A glutamate on a helix of the target, a HicA family toxin from a type II toxin-antitoxin system, meets the starting minibinder through a salt bridge, a hydrogen bond and side-chain packing. Beside it lie a nonpolar patch and an exposed strand edge that pairs with the binder's third strand.

Target sequence: MVLMTYRRTKQLREFEPILYRNGYRFARCKGSHFIYINRTSHKIITVNKDLNRMVRERLIKEMECAK

Starting binder: SKEEAKALARKYKREKAKKLKENPYSELPYRLSAKVMKDGNNYYPIITIEYLSDASSITYEPPGFDPTLADEEEAEEVEDEEVYYFN

Modelled complex:
């Protein structure tokens, strides 16, 4: 059992609303990563707690891509 | 079948790699991988883009695949992972 006691960083707190707005829902934490699943688009985003700003922008672009 | 899923995974990996190159948006290094995951009696092609700077990723799954039923231990990578980054 992995306990989700890790504090959300500023970077993650800023990105989460974007994920939720795009249909992603928090699924689980694995190590230092937070896993979000969009069951409508069949995409899974795994986000490091210290999300890089450039990676954030790329992930946003990938959220917009059709598969 | 497993072999059909492997072929699809290779195809999807090549198609995504082409799309990523057509949109050379970022100088950000990434790893593009393909694997086949078993879900009961079915095999599913799974594509992952992992960004090397922080290991964040996005995974593309086909319709009908249920990741809560999949066992990561049964995943089989189709080919060696390719690393893409600008030089």
């Amino acid at each position: 059992m992995v306990l989700m006691t890790y504090r959300r960083t500023k970077q993650l707190r800023e990105f989460e609303p974007i994920l939720y707005r795009n249909g992603y829902r928090f699924a689980r934490c694995k190590g230092s990563h937070f896993i979000y699943i969009n069951r409508t688009s069949h995409k899974i985003i795994t986000v490091n707690k210290d999300l890089n700003r450039m990676v954030r922008e790329r992930l946003i672009k990938e959220m917009e891509c059709a598969k | 079948s497993k072999e059909e899923a492997k072929a699809l995974a290779r195809k999807y990996k090549r198609e995504k790699a082409k799309k990523l190159k057509e949109n050379p948006y970022s100088e950000l290094p990434y790893r593009l991988s393909a694997k086949v995951m078993k879900d009961g009696n079915n095999y599913y092609p799974i594509i992952t883009i992992e960004y090397l700077s922080d290991a964040s990723s996005i995974t593309y799954e086909p319709p009908g695949f249920d990741p809560t039923l999949a066992d990561e231990e049964e995943a089989e990578e189709v080919e060696d992972e390719e690393v893409y980054y600008f030089n």

All structures and outcomes here come from computational prediction, and none has been confirmed by experiment. Each variant is built on and compared with the working design, the best so far.

Ile58Ala shortens a side chain on the binder's third strand that rests against target Ile45, Leu59 and Glu62. Predicted affinity is lower, and the edit is dropped. No reliable pose emerges, but alanine probably leaves a gap between the target's strand and helix.

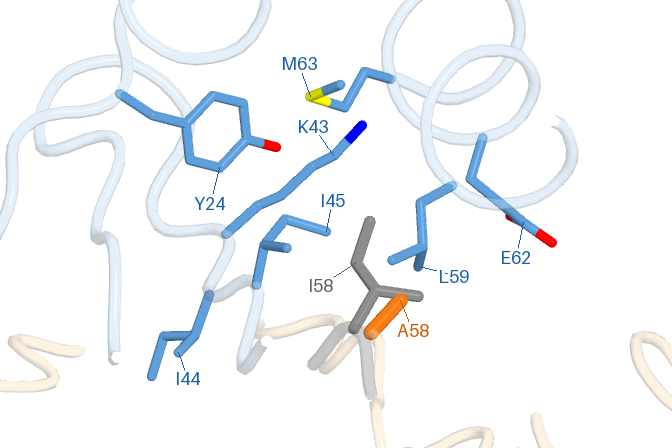
Ile58Ala, with the old side chain in gray, the new one in orange, and target residues including Ile45, Leu59 and Glu62 in blue. Throughout, dashed lines are the polar contacts of just the one model drawn; the description keeps to bonds found in a majority of the models.

Asp54Gln alters a binder loop residue that hydrogen-bonds to target His33, Asn48 and Asn52 and touches Val55. The edit is expected to hurt, so aspartate stays. The new pose is uncertain; a longer, neutral side chain may fit this polar corner less well.

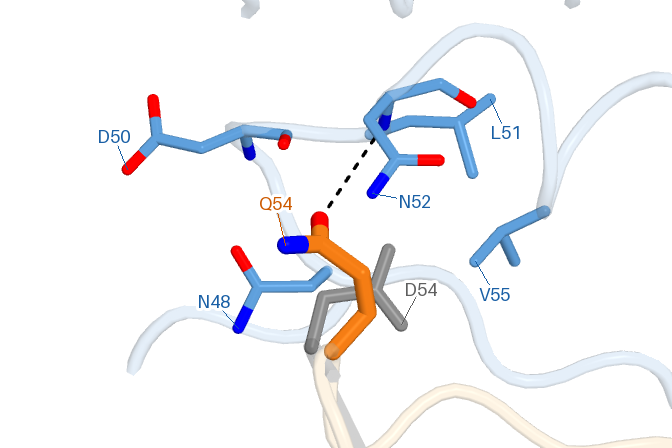
Asp54Gln beside target Asn48, Asn52 and Val55.

In Ser26Glu + Tyr51Val + Pro63Tyr, the binder's original serine has no stable contact, its tyrosine covers target Val55, Arg58 and Leu59, and its proline meets His42. The modelled interaction gets much weaker, and the set is discarded. With no dependable pose, lost aromatic cover of the helix is only a plausible cause, and no single edit can be blamed.

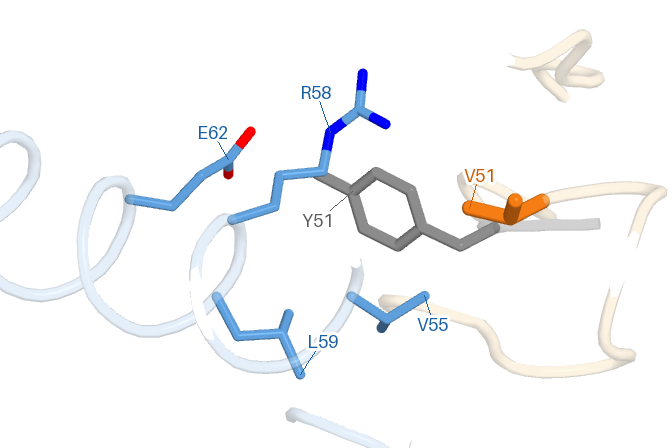
Tyr51Val facing target Val55, Arg58 and Leu59.

Ser26Glu + Ala70Tyr + Glu73Asp changes binder loop positions that lack lasting target contacts. Together they are expected to enhance affinity, and all enter the working design. Tyr70 lies against target Ile44 and hydrogen-bonds through its backbone to Arg28, while Asp73 forms a salt bridge with target Lys30. Glu26 still has no steady partner. A wider interface probably explains the gain, though the individual contributions are unresolved.

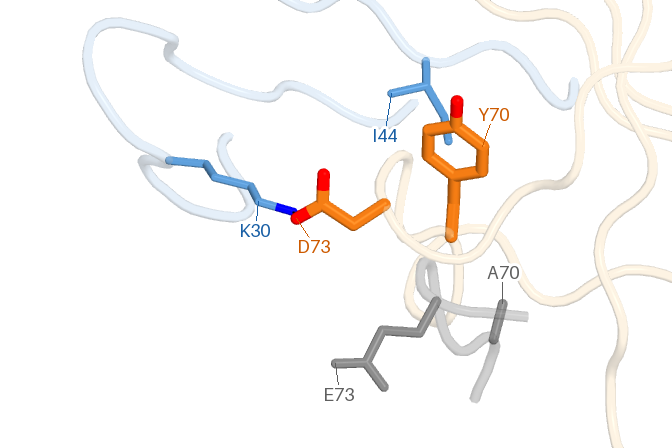
Ala70Tyr + Glu73Asp near target Lys30 and Ile44, with the old binder overlaid on the new pose.

Ile58Tyr puts an aromatic ring where the binder's isoleucine meets target Ile45, Leu59 and Glu62. It is predicted to diminish binding sharply and is rejected. The binder cannot be placed with confidence. Taken with the alanine result, this suggests a space suited to a medium-sized nonpolar side chain.

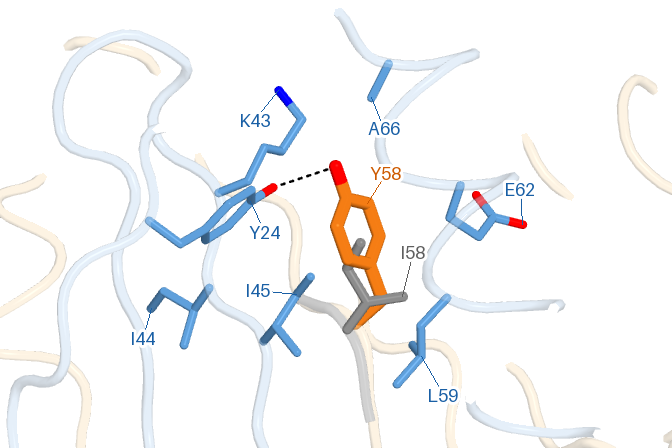
Ile58Tyr among target Ile45, Leu59 and Glu62.

Thr68Glu replaces a binder loop residue that only grazes target Arg28, Ile37 and Arg39. Predicted affinity is higher, and the edit is kept. Glu68 forms salt bridges with both arginines, so its reach and negative charge probably suit this basic patch.

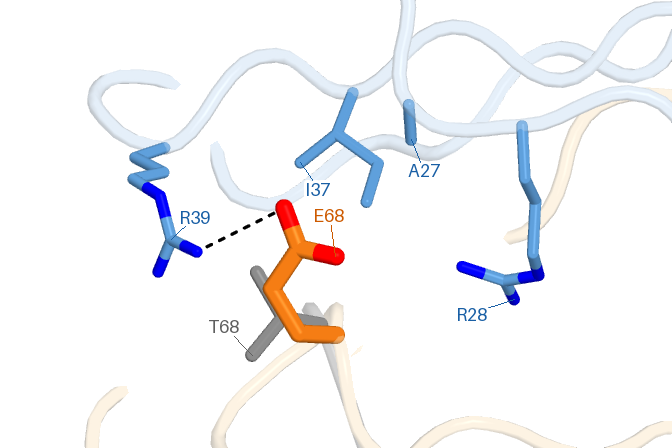
Thr68Glu with target Arg28, Ile37 and Arg39.

Ile49Leu + Tyr51Thr + Asp54Ala edits the binder's second strand and following loop. The isoleucine brushes target Glu62, the tyrosine covers Val55, Arg58 and Leu59, and the aspartate engages Asn48, Asn52 and Val55. The combination is expected to reduce affinity greatly and is set aside. Leu49 now rests on target Glu62, but Thr51 reaches only Val55, and Ala54 loses the aspartate's hydrogen bonds. These losses likely outweigh the added packing, in unknown proportions.

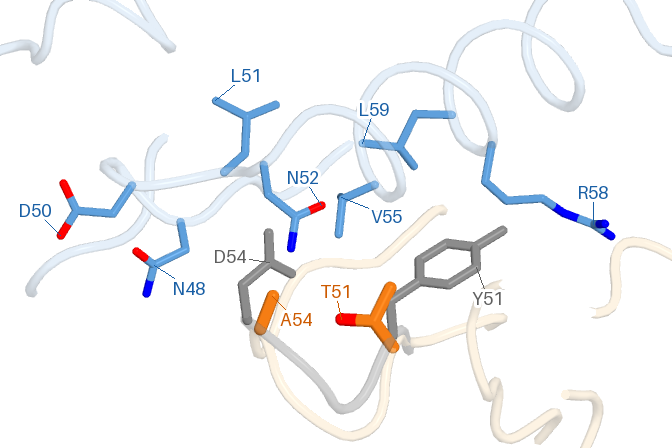
Tyr51Thr + Asp54Ala near target Asn48, Asn52, Val55, Arg58 and Leu59.

Ala55Gly removes the methyl group from a binder strand residue whose backbone hydrogen-bonds to target His33. This is predicted to boost binding, and glycine carries forward. Gly55 touches His33 only lightly in this model, while binder Glu61 gains contact with target Ile44 and binder Glu68 a backbone hydrogen bond to Arg28. The local contacts do not explain the gain; extra backbone freedom may let the strand settle.

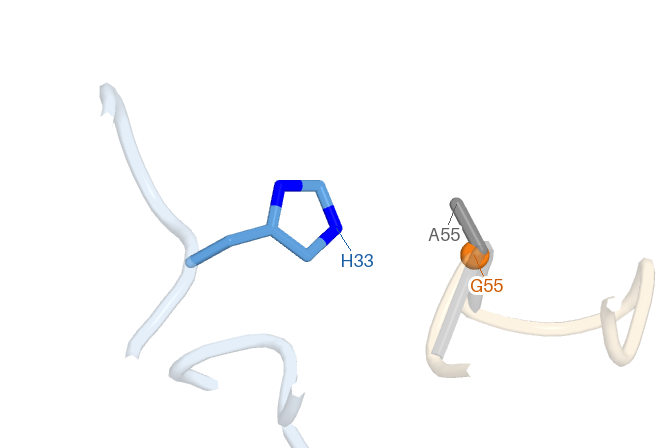
Ala55Gly next to target His33.

Lys19Glu reverses a charge on the binder's first helix, where lysine hydrogen-bonds to the backbone of target Lys67. The modelled interaction gets weaker, so lysine remains. Glu19 merely skims target Cys65. It cannot donate that hydrogen bond and may be repelled by the target's nearby C-terminus.

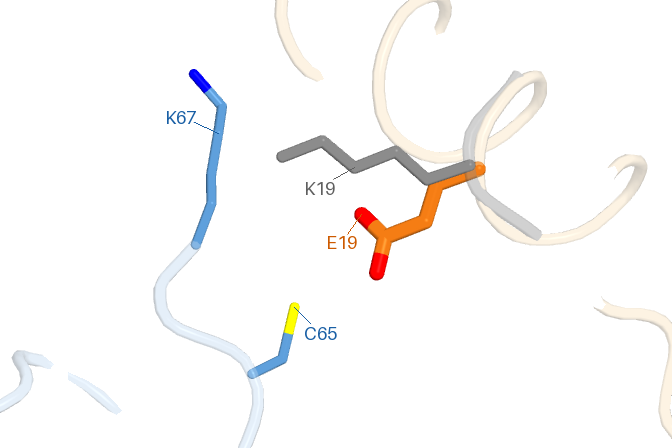
Lys19Glu near target Cys65 and Lys67.

Glu61Thr changes a binder strand residue that pairs with the backbone of target His42, also hydrogen-bonds to its side chain, and leans on His42 and Ile44. The edit is expected to help and joins the working design. Thr61 keeps the pairing and hydrogen-bonds through its side chain to the histidine's backbone, while binder Pro62, Phe65 and Pro67 gain contacts with that histidine. An uncharged residue may sit more comfortably here.

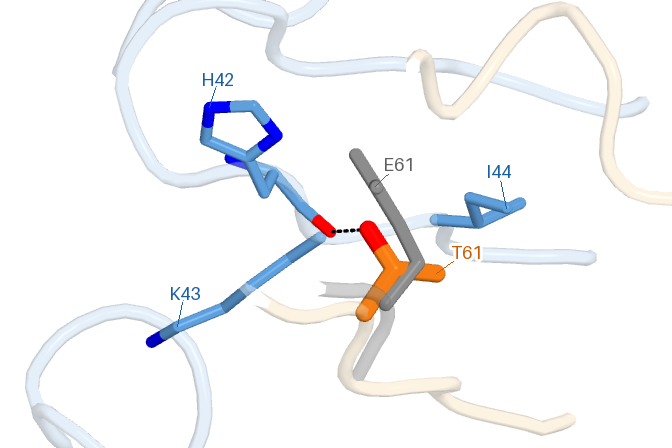
Glu61Thr alongside target His42, Lys43 and Ile44.

Asp54Gln returns in the updated working design, where the aspartate contacts target Asn48, Asn52 and Val55. Again predicted affinity is lower, and aspartate is retained. Gln54 preserves the hydrogen bonds but trades packing against the asparagines for target Leu51. The shorter side chain's fit, or its charge, seems to matter.

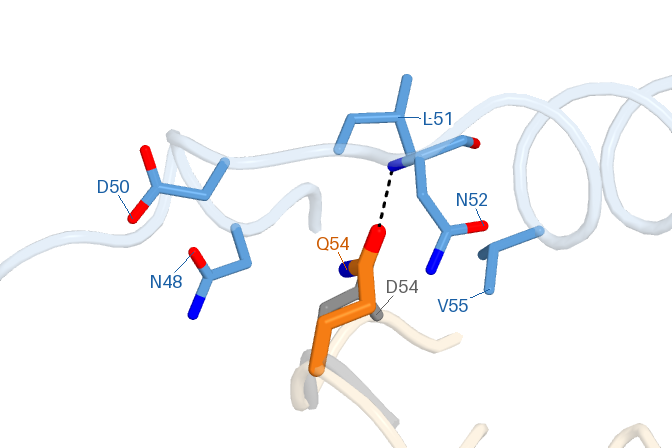
Asp54Gln with target Asn48, Leu51, Asn52 and Val55.

Tyr25Asp affects a binder loop residue that initially lay against target Arg58 and Lys61 but now has no persistent contact. Predicted affinity is essentially unchanged, and tyrosine stays. Asp25 hardly reaches Lys61, suggesting that a nearby opposite charge offers little without a salt bridge.

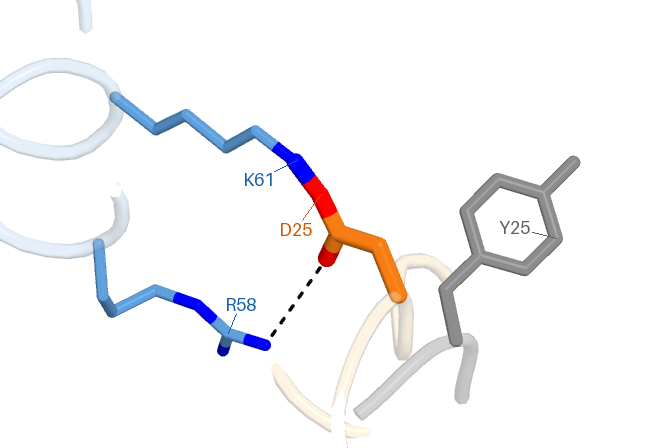
Tyr25Asp near target Arg58 and Lys61.

Ile49Ser places a small polar group on the binder's second strand, where isoleucine now presses against target Glu62. It is expected to reduce affinity and is not adopted. Ser49 makes no lasting contact, and binder Tyr60 loses contacts with target Lys67 and the Glu62 backbone. Isoleucine may therefore also support that tyrosine.

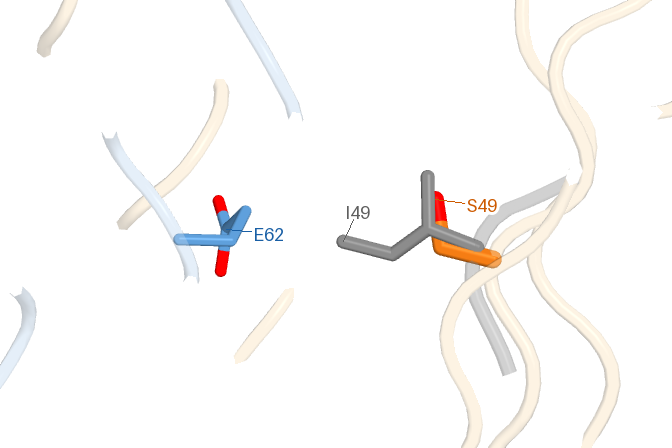
Ile49Ser opposite target Glu62.

Tyr60Trp enlarges a binder strand residue that lies against target Lys43 and Lys67 and hydrogen-bonds to the side chain and backbone of Glu62. The swap is predicted to diminish binding, leaving tyrosine in place. Trp60 touches Lys43 and Glu62 without those hydrogen bonds, which points to a role for the tyrosine hydroxyl.

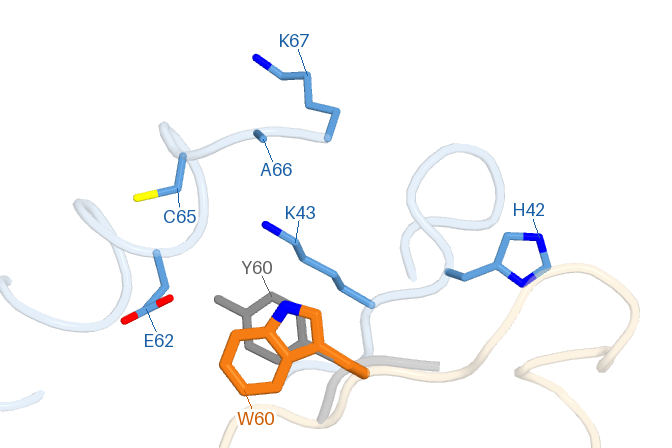
Tyr60Trp amid target Lys43, Glu62 and Lys67.

Thr61Val exchanges the binder hydroxyl that bonds to the backbone of target His42 for a methyl group. The modelled interaction holds steady, and threonine stays. Val61 keeps the strand pairing and rests on His42, although the neighbouring binder loop loses its contacts with that histidine. Those contacts and the hydroxyl thus appear dispensable.

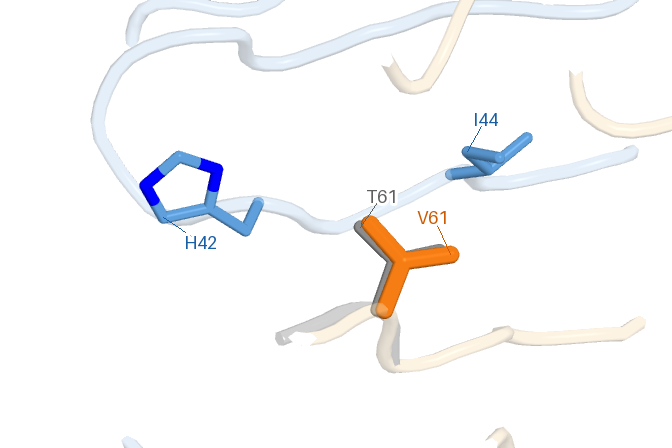
Thr61Val beside target His42 and Ile44.

Thr61Leu gives the same binder position, paired with target His42, a larger nonpolar side chain. Expected affinity is about the same, so the working design stands. Leu61 maintains the pairing and touches target His42 and Ile44. Since threonine, valine and leucine fare alike, the earlier gain probably comes from removing glutamate.

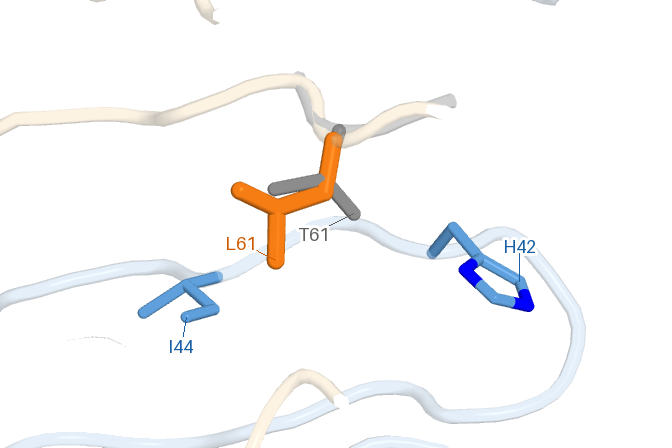
Thr61Leu beside target His42 and Ile44.

The best design overall carries Ser26Glu + Ala55Gly + Glu61Thr + Thr68Glu + Ala70Tyr + Glu73Asp. Its interface is modelled with confidence, and its predicted affinity is far higher than that of the start.

Final binder: SKEEAKALARKYKREKAKKLKENPYEELPYRLSAKVMKDGNNYYPIITIEYLSDGSSITYTPPGFDPELYDEDEAEEVEDEEVYYFN

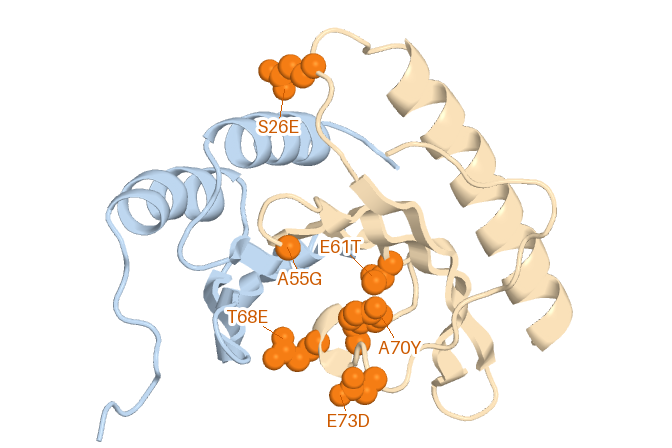
The whole final complex, with the target in pale blue, the binder in pale orange and side chains that differ from the start as orange spheres.

The predictions favor a binder whose residues 57, 59 and 61 pair with the backbone of target Thr46, Ile44 and His42, with glycine at 55 and an uncharged residue at 61. Against the target helix, they favor nonpolar bulk at binder position 49, isoleucine at 58, tyrosine at 60 to hydrogen-bond with target Glu62, and probably tyrosine at 51, which is changed only in combinations. Around the rim, they prefer binder Lys19 and Asp54, with Glu68 facing target Arg28 and Arg39; binder Tyr70 and Asp73, reaching target Ile44 and Lys30, have support only as part of a group. They argue against much smaller or larger residues at binder position 58, serine at 49, glutamine at 54, tryptophan at 60 and a negative charge at 19.